User: The target is a nitroreductase-family, deazaflavin-dependent oxidoreductase from Anaerolineae: MEDRSEIPFLYLTTTGWKSGQPHQIEIWFTALEDCFYIIAERGEKTHWVQNVRRQPAITFRVGEQMFKGTARMVEAEQEPQLHRQIQALSEAKYGWGDGLVVELKPKQKV

The starting design is an 80-residue minibinder: NNKKKKAAYKKYRESVRARALKLVKMAKNGEITKKDAIKFLITLLHQYLDESRDDEDPDPEEDYQLIIIIIKLIIYLLLA

Co-folded model of the target and the binder:
Amino acid sequence: MEDRSEIPFLYLTTTGWKSGQPHQIEIWFTALEDCFYIIAERGEKTHWVQNVRRQPAITFRVGEQMFKGTARMVEAEQEPQLHRQIQALSEAKYGWGDGLVVELKPKQKV
Amino acid sequence: NNKKKKAAYKKYRESVRARALKLVKMAKNGEITKKDAIKFLITLLHQYLDESRDDEDPDPEEDYQLIIIIIKLIIYLLLA
């Protein structure tokens, strides 16, 4: 699986934790190894972050490829090297990388 | 506390503005293409609009000004 550097965003679909309804967002991302990473500048106040915390099973689309997978937080205190690496990748791609890092791990191509 | 929420959201708007200006600078310096910078700006605007729908901050004038700034930067890159 490869992230193409020219792809500007991915679509993430989460399950609304109160409503149960799907919520889709368009968001900047980076790739590292087999995973994709997105960053929430507003951290825990961000609605899709709250959705992911309650229901980590998500779907997302990169270019033409749809994935089912899981989302998890990458906490700077617990995984400082990975966190710094993702922030640096986002800084290189978009000129910014400061926020709550979320890993999207694909489990299945759809 | 509404004061804390307004101050935090003001900082967020300032950060989004800075992120938009950084993309333009990167395009002008040749670090990214103008086409990529435009695509990244459009997504940044979408991200901001998604966040602002959920915002408890009652400052639509500041939201409007930021949206206009990002649109002007996109137009600048298109015409440059």

Where do they meet?

Model: Nothing here has been made or tested; all structures and binding effects are predictions. Binder helix 2 lies along the target's I25–I27 strand and neighboring P8, F9 and W28. Helix 1 runs from the target's Y94–W96 patch to its charged E41 and R42. Each mutant is built on the reference, the best design so far, and compared with it.

User: What does Y12→A/K22→A/M26→K do?

Model: Predicted binding is much weaker, and no reliable pose emerges. In the reference, Y12 rests on target E41 and R42, K22 pairs with target E91, and M26 covers target Y94 and G95. Losing that support may explain it.

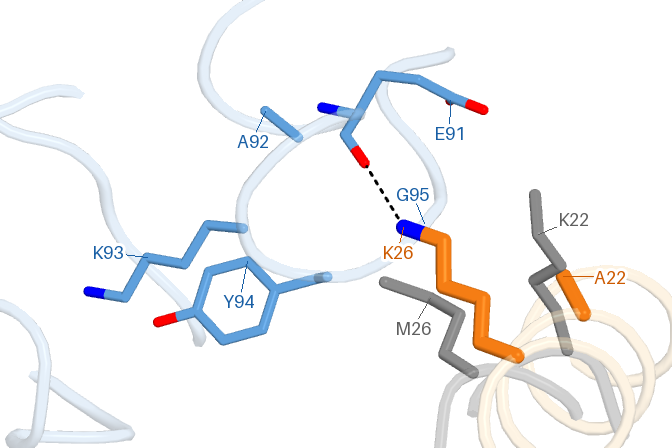
M26→K and K22→A near target E91, Y94 and G95, with old side chains gray, new ones orange and target residues blue. These views use one predicted model apiece and draw its polar contacts as dashes; a bond that most other predictions lack is treated as absent in the text.

User: And K39→R/I42→K/D50→Y/D54→T?

Model: This mutant is predicted to bind worse. R39 adds target F9 and T54 adds target K45, but binder H46 loses its hydrogen bond to target E26, which may outweigh those gains.

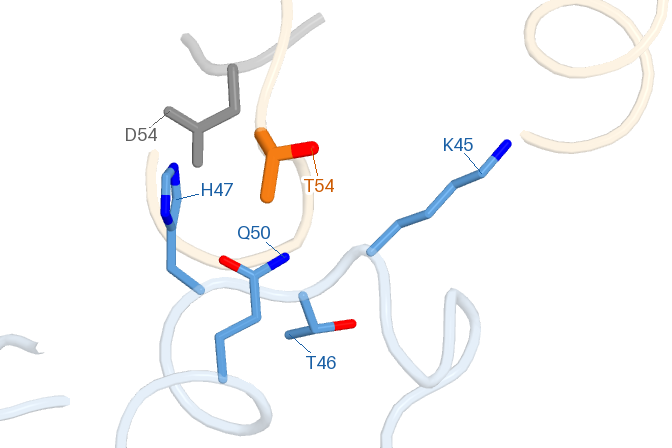
D54→T beside target K45, T46 and H47, with the old binder laid onto the new pose.

User: What about A8→E/K39→Q/R53→Y?

Model: It is predicted to bind better and becomes the reference. A8 only grazes target K45, whereas the longer, acidic E8 forms a salt bridge, plausibly the main gain. Q39 stays against target P8, and position 53 makes no lasting contact.

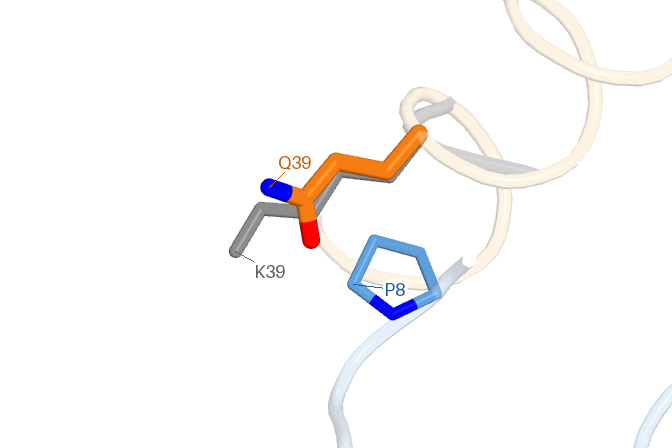
K39→Q beside target P8.

User: R19→K/M26→W/D55→S?

Model: These are predicted to be very damaging, leaving the pose uncertain. Arginine at 19 both lies against target W28 and W96 and pairs with E41, which lysine may not reproduce. The binder also gives up M26's flexibility and D55's charge opposite target R42.

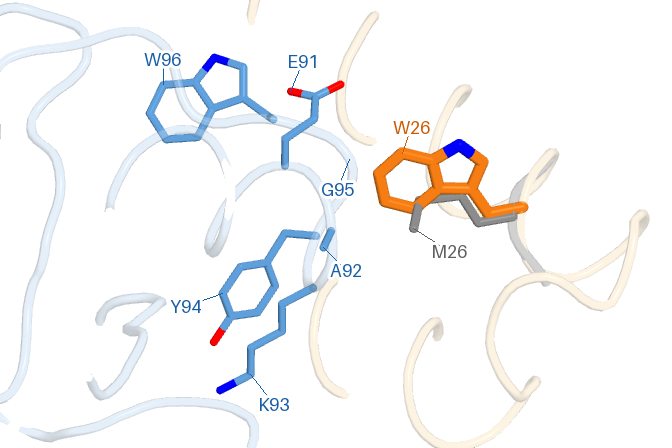
M26→W near target Y94, G95 and W96, with the mutant laid onto the earlier pose.

User: How does I32→F/Q39→H/T43→S/D50→E fare?

Model: It is predicted to bind far worse. T43 touches target F9 and E26 through W28, hydrogen-bonding to E26; serine, a methyl group smaller, keeps only F9. Binder F40 also loses its backbone bond to target W28. F32's new contact with target Y94 apparently cannot compensate.

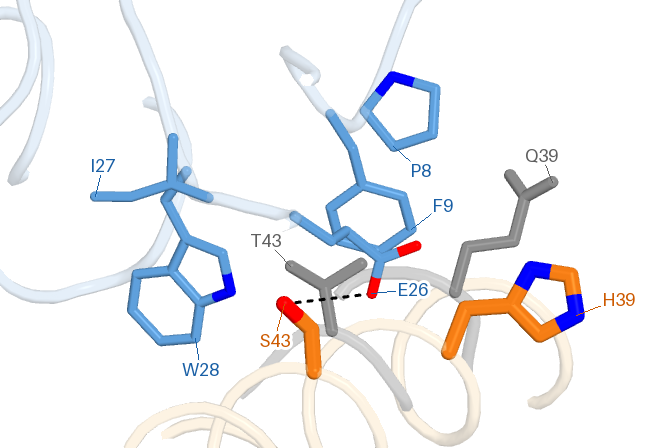
T43→S and Q39→H beside target P8, F9 and E26–W28.

User: Y9→K/Y12→P/D36→Q/H46→Q?

Model: Predicted binding is far weaker, with no dependable pose. Both tyrosines normally lean on target R42. Lysine could repel that arginine, and proline may disrupt helix 1.

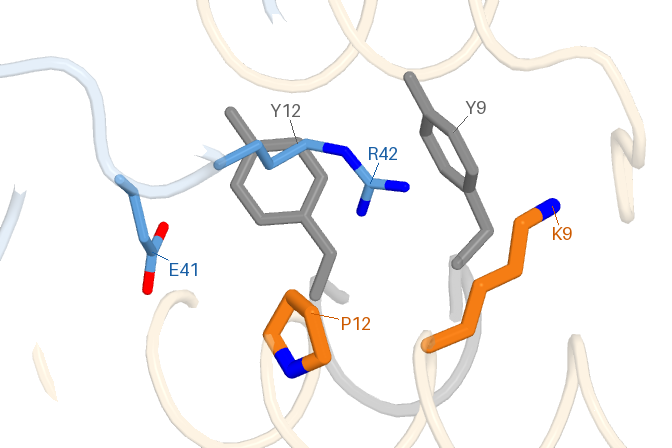
Y12→P and Y9→K near target E41 and R42.

User: What happens with E8→D/L23→I/F40→M/D55→L?

Model: The set is predicted to weaken binding. D8 and I23 keep their partners, and M40 keeps all but target K93. Leucine cannot replace D55's salt bridge to target R42 or hydrogen bond to H47, a possible cause. Polar links to target E26 and E91 also disappear.

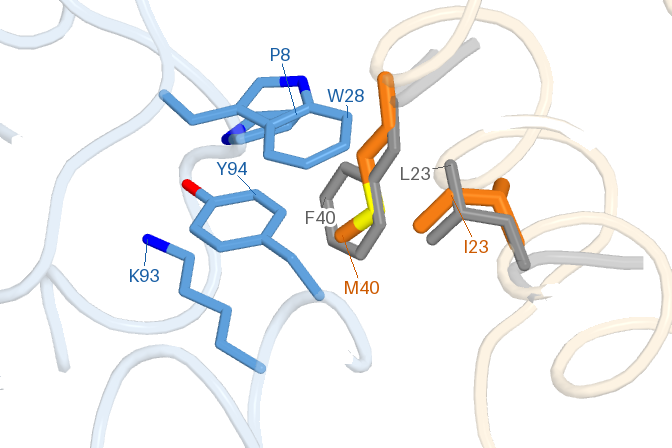
F40→M and L23→I among target P8, W28, K93 and Y94.

User: And K5→E/F40→M/H46→K/D50→L?

Model: Predicted binding is stronger, so this is the new reference. K46 turns a hydrogen bond with target E26 into a salt bridge, while L50 puts a hydrophobic side chain against target I25, which aspartate only brushes. Binder E51 gains a hydrogen bond to target T46, and E5 stays off the interface. F40→M appears in both weaker and stronger mutants, so positions 46 and 50 are likelier contributors.

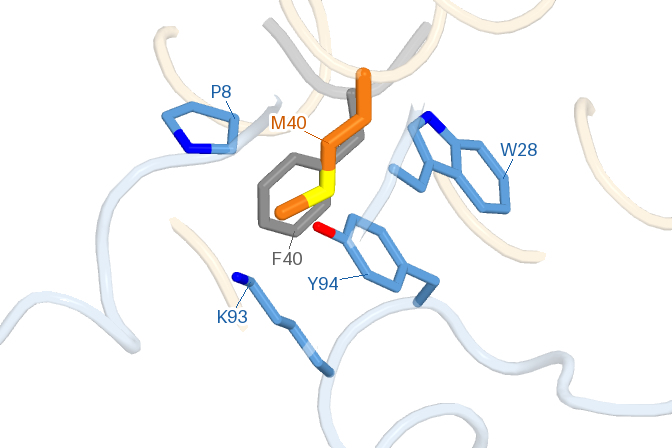
F40→M among target P8, W28, K93 and Y94.

User: Y12→W/L50→M/E51→S?

Model: This one is predicted to bind worse. W12 and M50 retain their partners, but short, neutral S51 loses the salt bridge to target R42 and the hydrogen bond to T46, a likely cost.

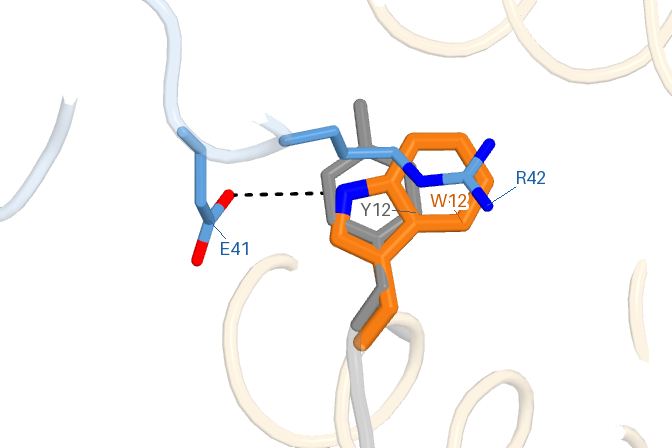
Y12→W beside target E41 and R42.

User: What about I32→L/E51→Q/D55→N?

Model: Predicted binding is weaker. Q51 still hydrogen-bonds to target T46 and adds K45's backbone, but both salt bridges to R42 vanish as the acids become amides. Position 32 stays peripheral, suggesting that charge matters here.

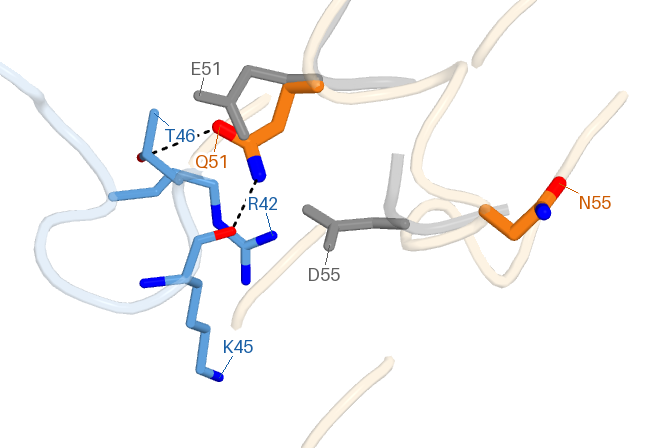
E51→Q and D55→N near target R42, K45 and T46.

User: E8→A/Y9→L/K22→S/T43→I?

Model: Together they are predicted to weaken binding greatly. I43 keeps threonine's neighbors but has no hydroxyl for target E26. A8 loses the bridge to target K45, and L9 and S22 hardly reach the target. Binder E51 also loses its bridge to target R42, so blame is hard to assign.

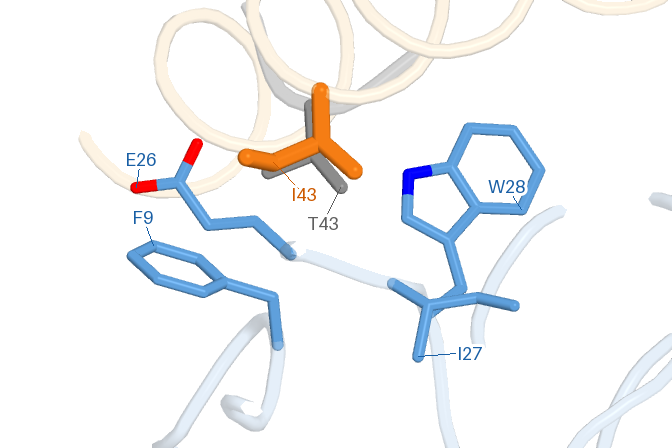
T43→I beside target F9 and E26–W28.

User: Does Y12→E/M26→R/E51→D change much?

Model: It is predicted to bind much worse. E12 pairs with target R42 but sits near E41, probably causing repulsion. R26 trades contact with target Y94 for backbone hydrogen bonds to A92 and K93, and the shorter D51 loses its bridge to target R42.

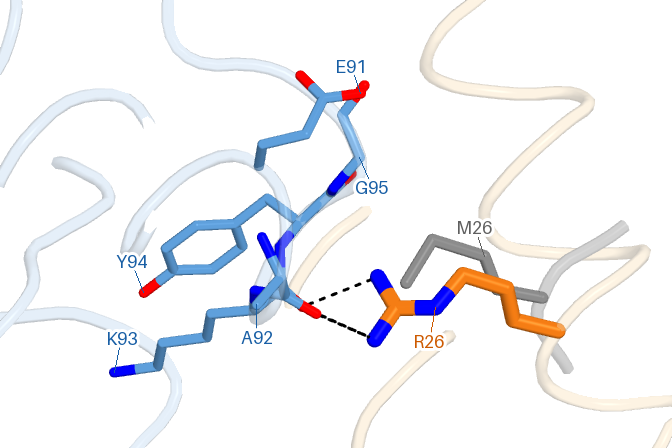
M26→R near target A92, K93 and Y94.

User: L23→Y/T43→M/K46→F?

Model: These are predicted to be severely damaging, and the pose is unresolved. Larger residues at 23 and 43 may crowd target W28, while neither M43 nor F46 offers target E26 a polar partner.

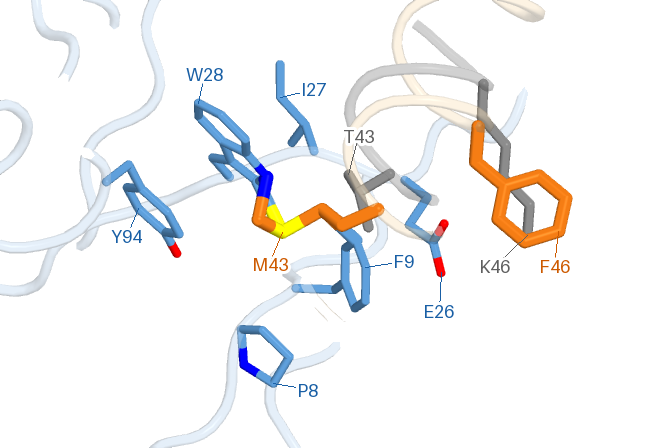
T43→M and K46→F near target F9 and E26–W28.

User: And K22→R/D36→H/I42→V?

Model: Predicted binding is weaker, although R22 and H36 gain hydrogen bonds to the backbone of target G95 and E6, respectively. Binder E51 loses its bond to target T46, but the contacts give no clear explanation.

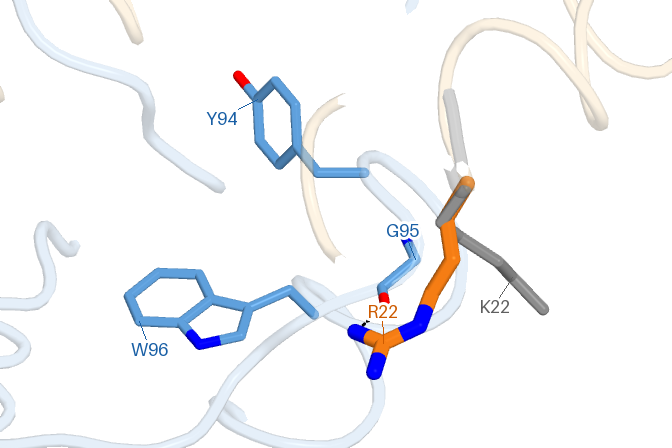
K22→R near target Y94, G95 and W96.

User: Y9→F/D36→Y/L44→V/D54→Y?

Model: The mutant is predicted to bind far worse. Y36 gains contacts with target E6 and P8, while F9 and V44 keep theirs. However, Y54 lacks aspartate's hydrogen bond to target H47, and binder E51 and D55 lose links to target T46 and R42, respectively. That polar cluster may be disturbed.

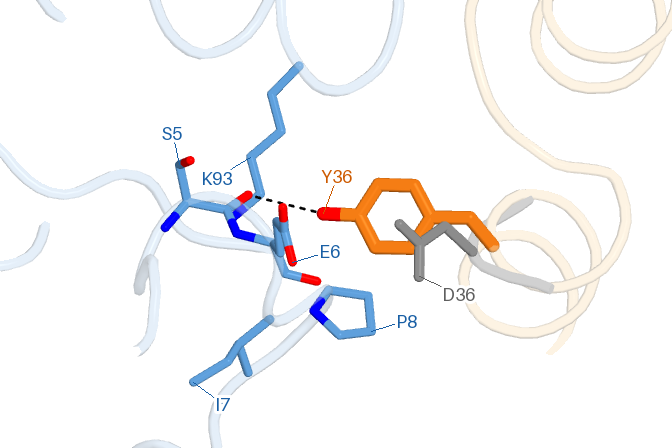
D36→Y near target E6, I7 and P8.

User: What does Y12→F/K22→R/Q39→N do?

Model: It is predicted to weaken binding. F12 and R22 keep their partners, but the shorter N39 no longer reaches target F9, and binder E51 loses its bond to target T46. Which change matters is unclear.

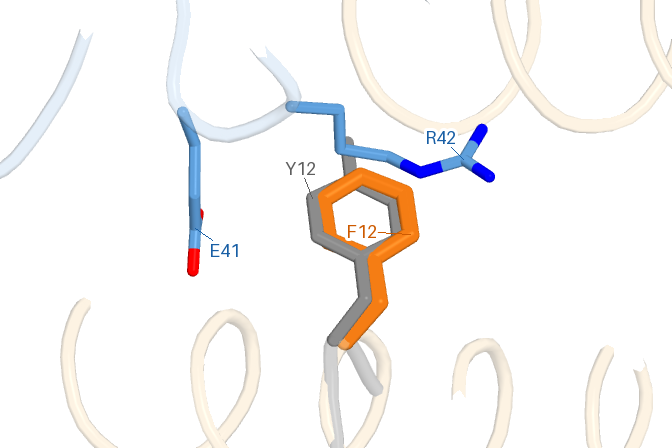
Y12→F beside target E41 and R42.

User: K4→A/I42→G/E56→P?

Model: This combination is predicted to be advantageous and becomes the reference. Positions 4 and 56 make no sustained target contact, and 42 only skims target E26. Binder E51 now also nestles against target T46, but contacts alone hardly account for the gain.

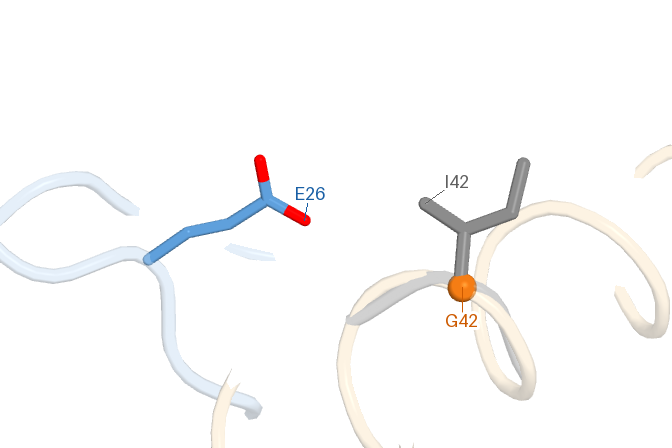
I42→G near target E26.

User: T43→F/L44→T/D54→Q?

Model: Predicted binding is much weaker, without a trustworthy pose. Phenylalanine probably overfills T43's space and cannot hydrogen-bond to target E26. T44 offers target W28 less hydrophobic surface, and Q54 alters the residue facing target H47.

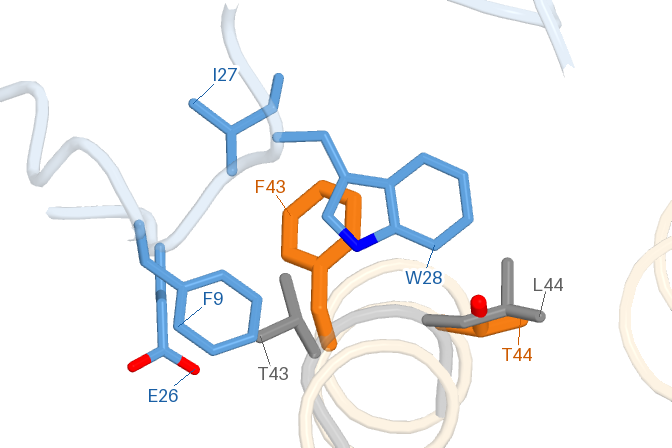
T43→F and L44→T near target F9 and E26–W28.

User: Which design is best overall, and what does this target want?

Model: The best combines A8→E/K39→Q/R53→Y, K5→E/F40→M/H46→K/D50→L and K4→A/I42→G/E56→P. It is predicted to bind far better than the start, with a confidently modelled interface: NNKAEKAEYKKYRESVRARALKLVKMAKNGEITKKDAIQMLGTLLKQYLLESYDDPDPDPEEDYQLIIIIIKLIIYLLLA

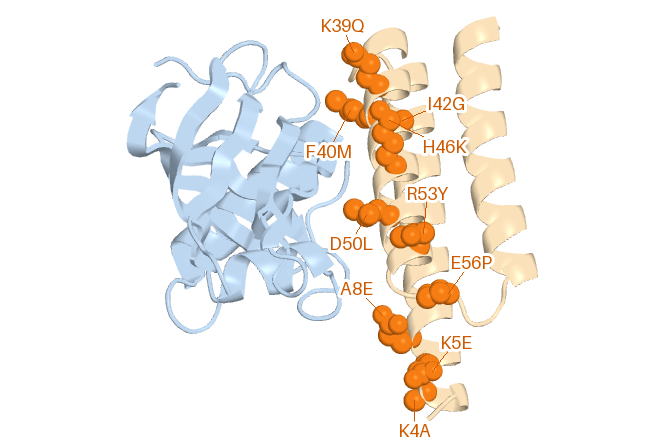
The final complex, with the target pale blue, the binder pale orange and side chains that differ from the start as orange spheres.

Substitutions come in groups, so individual preferences are inferences. The predictions favor hydrophobic binder residues L23, M26, M40 and L44 around target W28 and Y94, and L50 on target I25. They favor small, hydroxyl-bearing T43 and positive K46 at target E26, with Q47 bonding to its backbone.

Around target R42 and K45, they favor binder acids E8, E51 and D55 alongside tyrosines 9 and 12. Binder R19 links target E41 to the W28 and W96 patch.

They disfavor resizing T43 or removing its hydroxyl, neutralizing those acids, replacing Y12, and putting charge or bulk at 26. Extra contacts at the rim do not appear to repay losses at these central positions.